# Side-chain swaps in a minibinder against a UspA-like protein

The target was the universal stress protein UspA-like protein from Pseudonocardiaceae.

Target sequence: MTRATGSGPIVVGVDGSDASVRALGWAIDEALARGSEVRATAVWSVDVTHDFAWKRVGDIRARYERMLDDAIAEATRGRAELPAIVAVVLEGPAGTVLVEAAREAAMLVVARHRGQRLRKTMLGSVSAACAKNASVPVVVVPPRAQDEWDERGAEARRPVETASTAGGSARSGRAREPGEE

Starting binder sequence: SDDDISLYVPLKFDEEKGDYYLTEEDKEIVKEFLKKYGPKFIPLHPPNEPGIYGPSDKKTIEEYLNR

This is the structural model for those sequences.
Amino acid sequence: MTRATGSGPIVVGVDGSDASVRALGWAIDEALARGSEVRATAVWSVDVTHDFAWKRVGDIRARYERMLDDAIAEATRGRAELPAIVAVVLEGPAGTVLVEAAREAAMLVVARHRGQRLRKTMLGSVSAACAKNASVPVVVVPPRAQDEWDERGAEARRPVETASTAGGSARSGRAREPGEE
Amino acid sequence: SDDDISLYVPLKFDEEKGDYYLTEEDKEIVKEFLKKYGPKFIPLHPPNEPGIYGPSDKKTIEEYLNR
């Protein structure tokens, strides 16, 4: 029996970063509490389609679908209960696309890049566009301190935490850097 | 930890009253957020005007929750 309780889905921006996996985990917990579905949403860049990329759009989409499936698997690992989760892959500028995708959502959840200044309004470009332009509440999930510790040189080890996430934003998961994934 | 998690909430505008408000659903979101994370800065901003300066102190948030 499915009941509409007056709330829409929770839309989550996922770019493959550990921060976006953490944001997805947060959204999963929130969706369980609300009885909502999660729309895990990856966005790839319009620039990929500009020139020769028309022949490879299906390949690019498939890579984002795989990234998104991996993020969902990581965010859901070890959880005894899950909401409905829908994987969505869209094309365009990430901030604009996420705001539009969330127009009828209960909320939009995005991750913040590590290394932002400490001011409350110093967001990455995608999270700032979402917070500024969304017509629904926006939750911004920060990176974990351990993920910055693990980056590049202090420690190569990265704990695999069930239902936990690391920092990042949809900006880092972009088609402008197709080799990142 | 989740201590730095942030919530940004666009207010709705009631043209009949000439005033801003939170929907009942958004009130619930704010209340649950504050219950889970304790007192936090929550920008409440008019539509199309980001709430960088929102009425986000504890007194102001309580005012909108009680409307």

Every structure and outcome described here reflects how a computational model saw the interface, and none was measured at the bench.

## I5A and I52K

With the loop swaps I5A and I52K, predicted affinity fell far below that of the starting binder. I5 had rested against target W26, whereas alanine only grazed W26 and the target stretch from V139 to P142, and the binder shifted position. Binder residue 52 had no stable contact before or after. The loss of hydrophobic bulk at position 5 seemed the likelier cause, though neither swap was tested alone. The starting binder remained the working design.

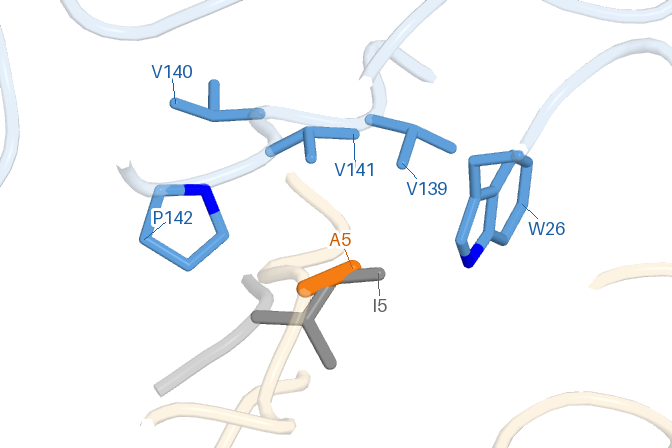
I5A beside target W26 and V139 to P142, with the old side chain in gray, the new one in orange and target residues in blue. Only one of the repeated predictions is pictured each time, with dashes for its possible hydrogen bonds; some don't hold up in repeat predictions, and the text doesn't count them.

## S1T

S1T left predicted affinity essentially unchanged. Neither serine nor threonine at the binder's N-terminus engaged the target consistently, so the extra methyl group presumably had nothing to act on. The swap was not kept.

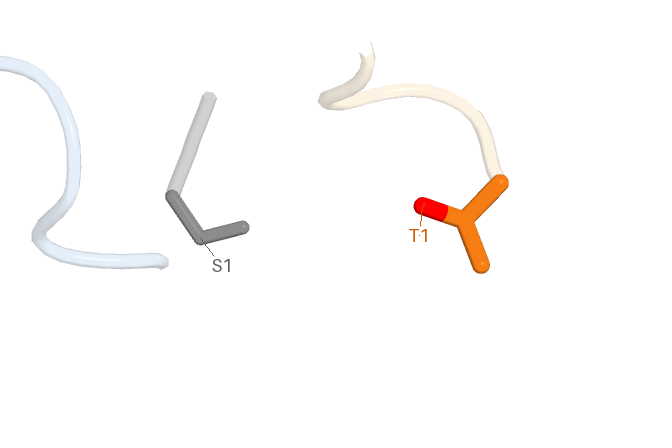
S1T, with the old binder laid onto the new pose and no target residue near enough to draw.

## L7K

Predicted affinity dropped sharply with L7K, in the binder's first strand. Leucine had only brushed target P137, V138 and V139, yet with lysine the binder could no longer be placed reliably. A charge probably cost too much beside this nonpolar surface, where binder S6 and Y8 paired with the target's backbone. Leucine stayed.

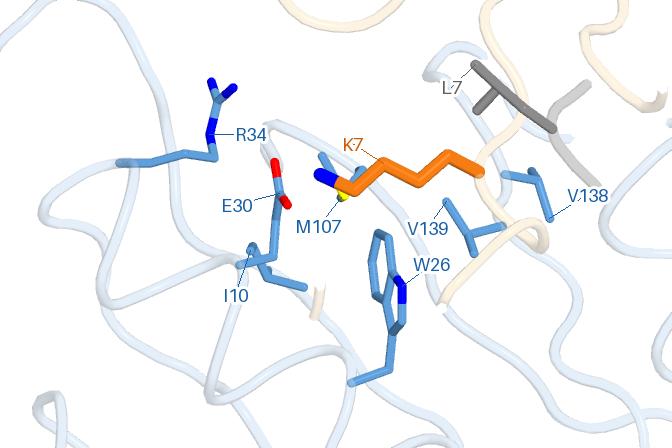
L7K laid onto the earlier design's pose, with target residues including W26, M107, V138 and V139.

## Y37K and G51P

Combining Y37K and G51P, both in loops, raised predicted affinity. Y37 had hydrogen-bonded to target W26, and lysine found no lasting partner. However, binder F33 and K36 now lay against W26, and K36 formed a salt bridge with target E30. Proline at 51 met target A131, where glycine had made no regular contact, and may also have stiffened its loop. Either swap could have supplied the gain, and both entered the working design.

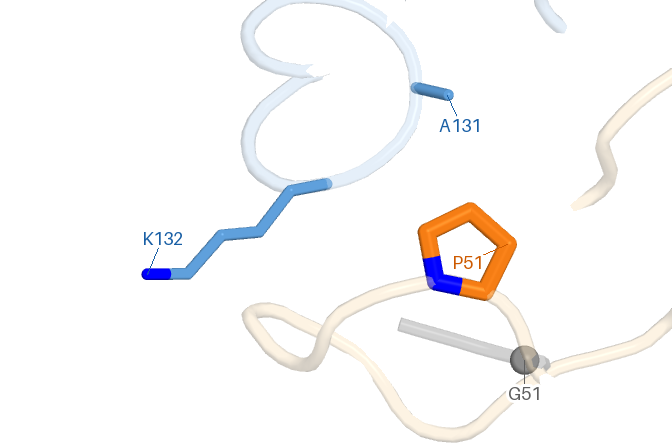
G51P with target A131 and K132.

## P10V

The P10V variant had lower predicted affinity and was set aside. In the binder's first strand, proline had fitted against both S135 and V136 of the target, while valine kept only S135. The compact ring seemed to match this target loop better than a branched side chain of similar size.

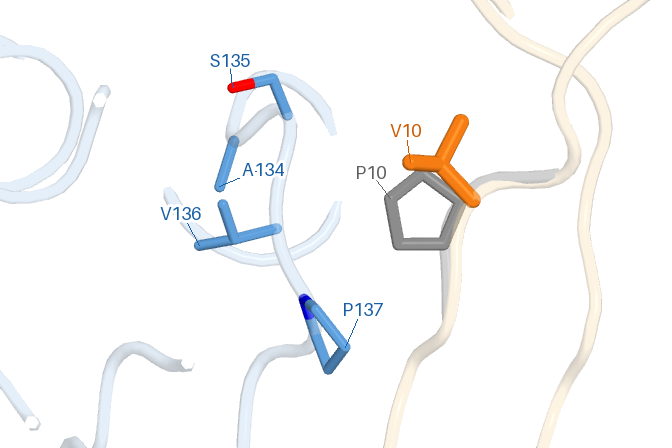
P10V alongside target A134, S135, V136 and P137.

## D4R

Reversing a loop charge with D4R made no real difference to predicted affinity. Aspartate had leaned on target P142, and arginine only skimmed that residue and target V140. Neither the charge nor the contact appeared to matter much, and the working design retained D4.

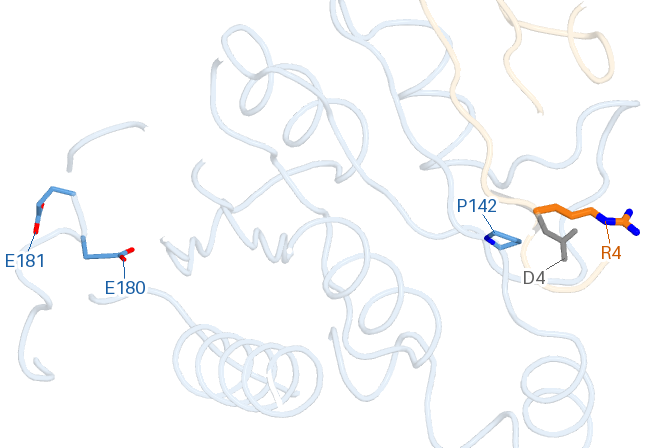
D4R with target P142, E180 and E181.

## P47L

Predicted affinity rose with P47L. The loop proline had made no persistent contact, but leucine reached target S135. Binder H45 also settled against target K132, while binder F33 lost its contact with target W26. The longer side chain, perhaps helped by a freer backbone, plausibly seated this part of the binder more closely. L47 was carried forward.

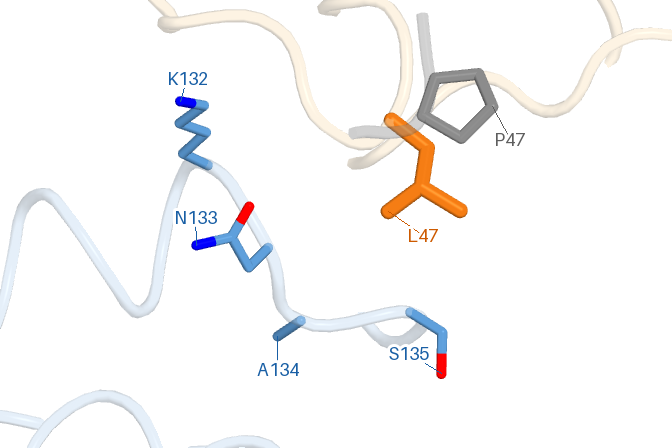
P47L next to target K132, N133, A134 and S135.

## H45V and E62L

Together, H45V in the third strand and E62L in the second helix lowered predicted affinity. Histidine had hydrogen-bonded to the backbone of target A131 and pressed against target K132. Valine, whose side chain cannot make that bond, hardly reached either. Binder L47 also lost target S135, and binder N48 lost its backbone bond to K132. Position 62 had no stable contact in either form, so H45V was the more likely culprit, though unproven. Neither swap was kept.

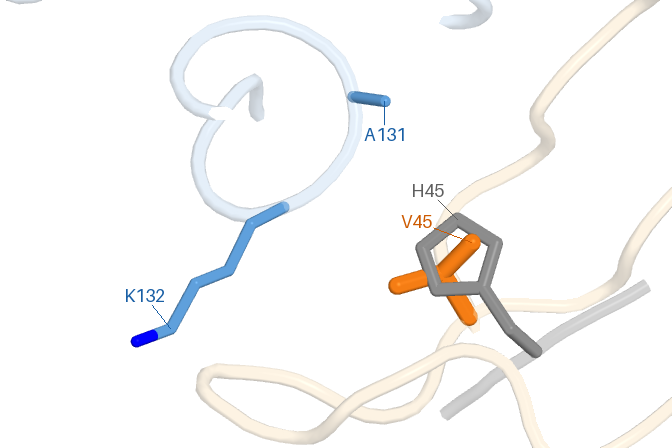
H45V with target A131 and K132.

## N48L and P50V

A large fall in predicted affinity followed the loop swaps N48L and P50V. N48 had made a backbone-to-backbone hydrogen bond with target K132, and P50 had sat against the same residue. Neither replacement held on to the target, and binder H45 and L47 lost their contacts too. New interactions elsewhere, including a salt bridge from binder D4 to target R22, did not compensate. The contacts around this loop appeared to depend on one another, and the pair was discarded.

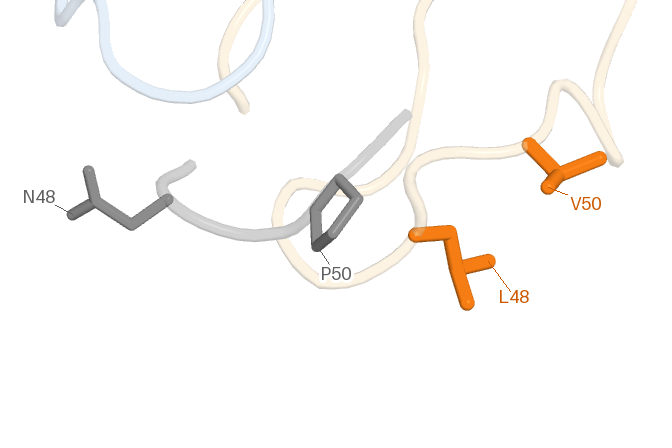
N48L and P50V, with the old binder laid onto the new pose and no target residue close enough to draw.

## I29F and P50V

Pairing I29F, in the first helix, with the loop swap P50V cut predicted affinity steeply. Isoleucine had nestled among target A106, M107 and P137, whereas phenylalanine missed A106. Valine at 50 still touched target K132. The aromatic ring may have fitted poorly, or the loop may have needed proline's rigidity. Both variants containing P50V fared badly, but neither isolated it. The working design kept I29 and P50.

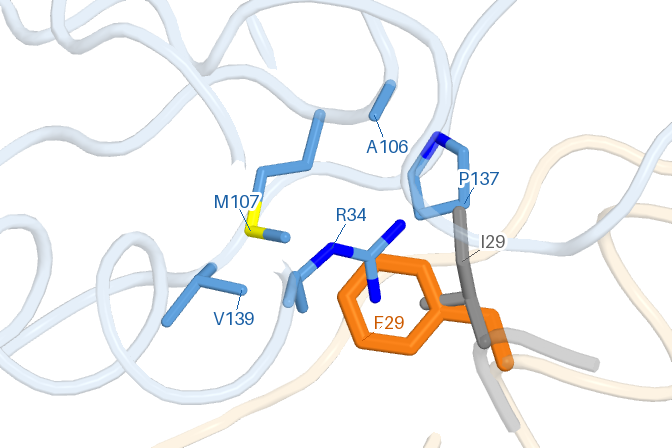
I29F among target R34, A106, M107, P137 and V139.

## N48F

On its own, N48F sent predicted affinity far down. Phenylalanine lay against target K132, but the backbone hydrogen bond to that residue disappeared and the binder moved. Binder H45 and L47 again lost their partners, although binder F33 gained target W26 and V139. A bulky hydrophobic side chain seemed incompatible with the loop's close approach, and the swap was dropped.

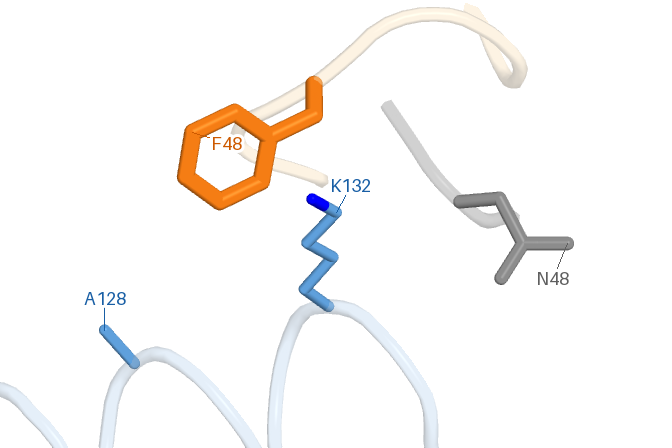
N48F with target A128 and K132, the old binder laid onto the new pose.

## L7M and K12Q

Predicted affinity held about level with L7M and K12Q, both in the first strand. Methionine made fuller contact with target P137 and V139 than leucine had, and binder F33 returned to target W26. Glutamine, however, lost the hydrogen bond that K12 had made to the backbone of target S135 and scarcely touched that residue. A gain and a loss may have cancelled, or both may have been minor. Neither swap was adopted, but position 7 evidently accepted another hydrophobic residue.

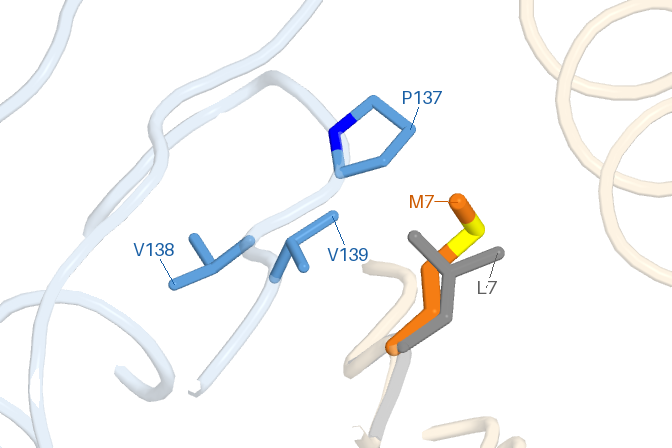
L7M beside target P137, V138 and V139.

## P10I

P10I brought a steep drop in predicted affinity and was rejected. Proline had contacted target S135 and V136, but the isoleucine variant had no trustworthy placement from which to read new contacts. As with valine, a branched side chain probably suited this strand position poorly, and the extra carbon may have worsened the fit.

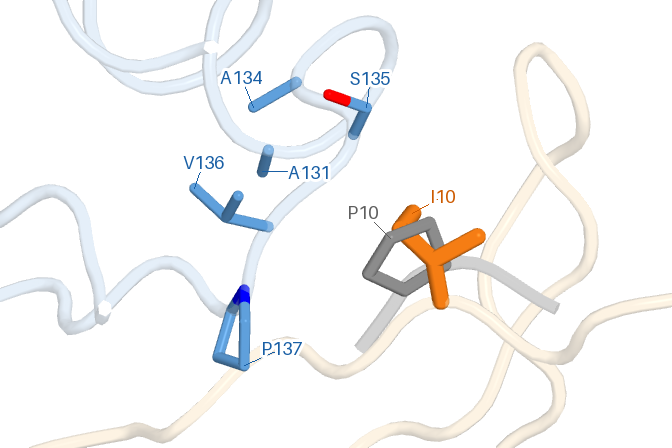
P10I with target A131 and A134 to P137.

## N48G and I52P

With the loop swaps N48G and I52P, predicted affinity went up. Glycine preserved the backbone hydrogen bond to target K132 that the leucine and phenylalanine variants had lost. Proline at 52, like isoleucine, had no consistent target partner. The new contacts came from binder neighbours, with L47 reaching target N133 and P51 reaching target L123. Glycine may have eased a turn while proline steadied the loop, but their contributions could not be separated. Both joined the working design.

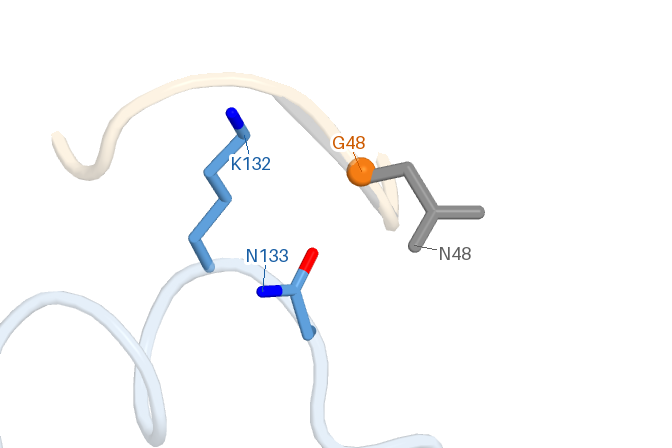
N48G next to target K132 and N133.

## D26L

Predicted affinity fell with D26L, in the first helix. Leucine rested on target P137 just as aspartate had, but binder K12 lost its hydrogen bond to the backbone of target S135. Aspartate might have helped orient that lysine. The same bond had vanished without a net penalty in the variant containing K12Q, however, so the contacts did not fully explain the result. D26 was retained.

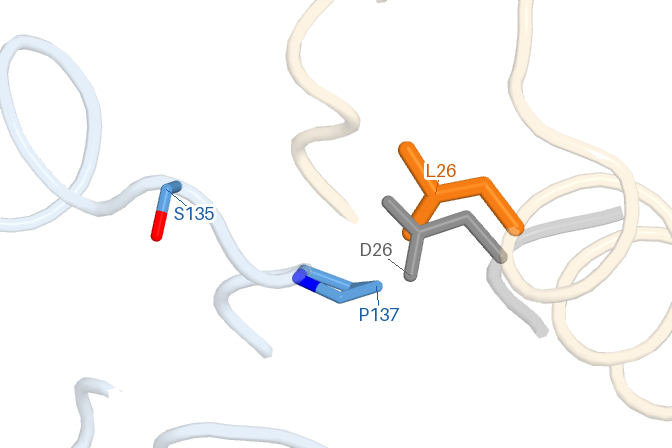
D26L with target S135 and P137.

## S6F

S6F, in the first strand, produced no appreciable change in predicted affinity. Both residues hydrogen-bonded to target V140 through the backbone, which probably explained the tolerance for so different a side chain. Binder V9 gained a contact with target P137, while binder I5 lost one with target V141. Serine stayed in the working design.

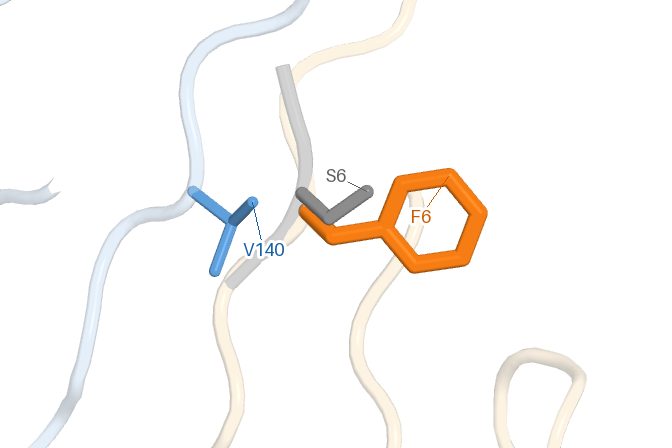
S6F beside target V140.

## P10Q and F33L

The variant with P10Q in the first strand and F33L in the first helix showed a large fall in predicted affinity. Glutamine traded proline's contacts with target S135 and V136 for one with target A134 and a hydrogen bond to the backbone of target A131. Binder L47 also came away from S135. Leucine at 33 met target W26 more fully than phenylalanine had. The other swaps at position 10 pointed to the missing proline as the likely cause, although F33L was never tested alone. Neither was kept.

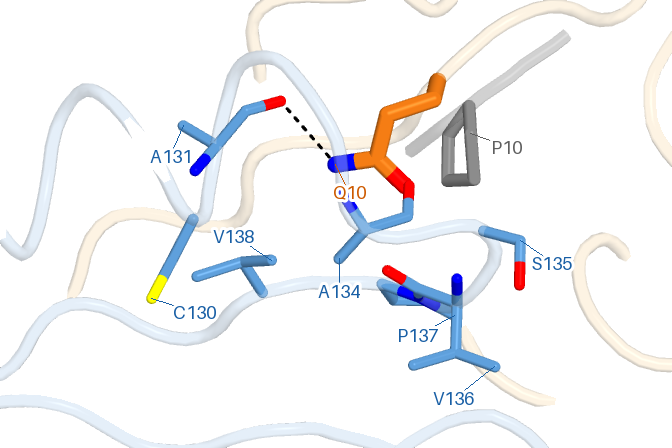
P10Q with target residues including A131, A134, S135 and V136.

## The best design: Y37K, P47L, N48G, G51P and I52P

The best design carried these five loop swaps. Its predicted affinity was far above that of the starting binder, and its interface was modelled with confidence.

Final binder sequence: SDDDISLYVPLKFDEEKGDYYLTEEDKEIVKEFLKKKGPKFIPLHPLGEPPPYGPSDKKTIEEYLNR

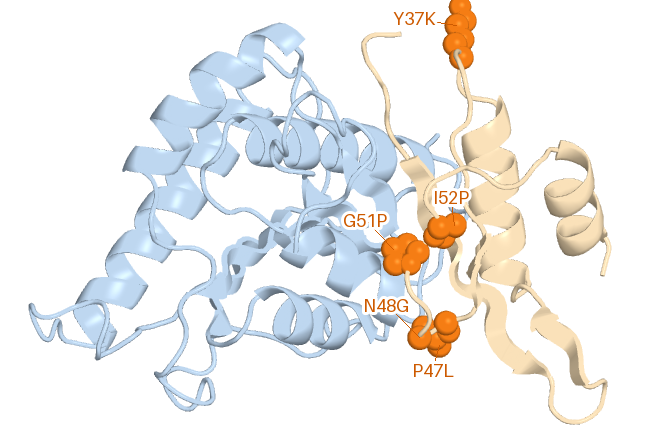
The whole final complex, with the target in pale blue, the binder in pale orange and the side chains that differ from the start as orange spheres.

## What this target wanted from a binder

The predictions favored a binder strand paired with the target's, through backbone hydrogen bonds from binder S6 and Y8 to target V140 and V138. Position 6 tolerated a much larger side chain, while position 7 accepted leucine or methionine but not lysine. Proline was preferred at position 10, against target S135 and V136, and every variant replacing it lost predicted affinity.

Hydrophobic contacts surrounded this pairing. Binder I5 lay on target W26 and V141, binder Y8 on target L123, A131 and V140, and binder I29 on target A106, M107 and P137. Shrinking I5 or enlarging I29 looked unfavorable, although each was tried only alongside another swap. Aspartate was preferred to leucine at binder position 26, and binder K36 supplied a salt bridge to target E30.

Along target A131 to S135, the predictions favored a closely fitted binder segment, with a hydrogen-bonding histidine at 45, leucine at 47, glycine at 48 and prolines at 50 to 52. Of these, only leucine's benefit was shown by a single swap. The clearest things to avoid were a positive charge at binder position 7, replacement of P10, and hydrophobic bulk at position 48 that cost the backbone bond to target K132.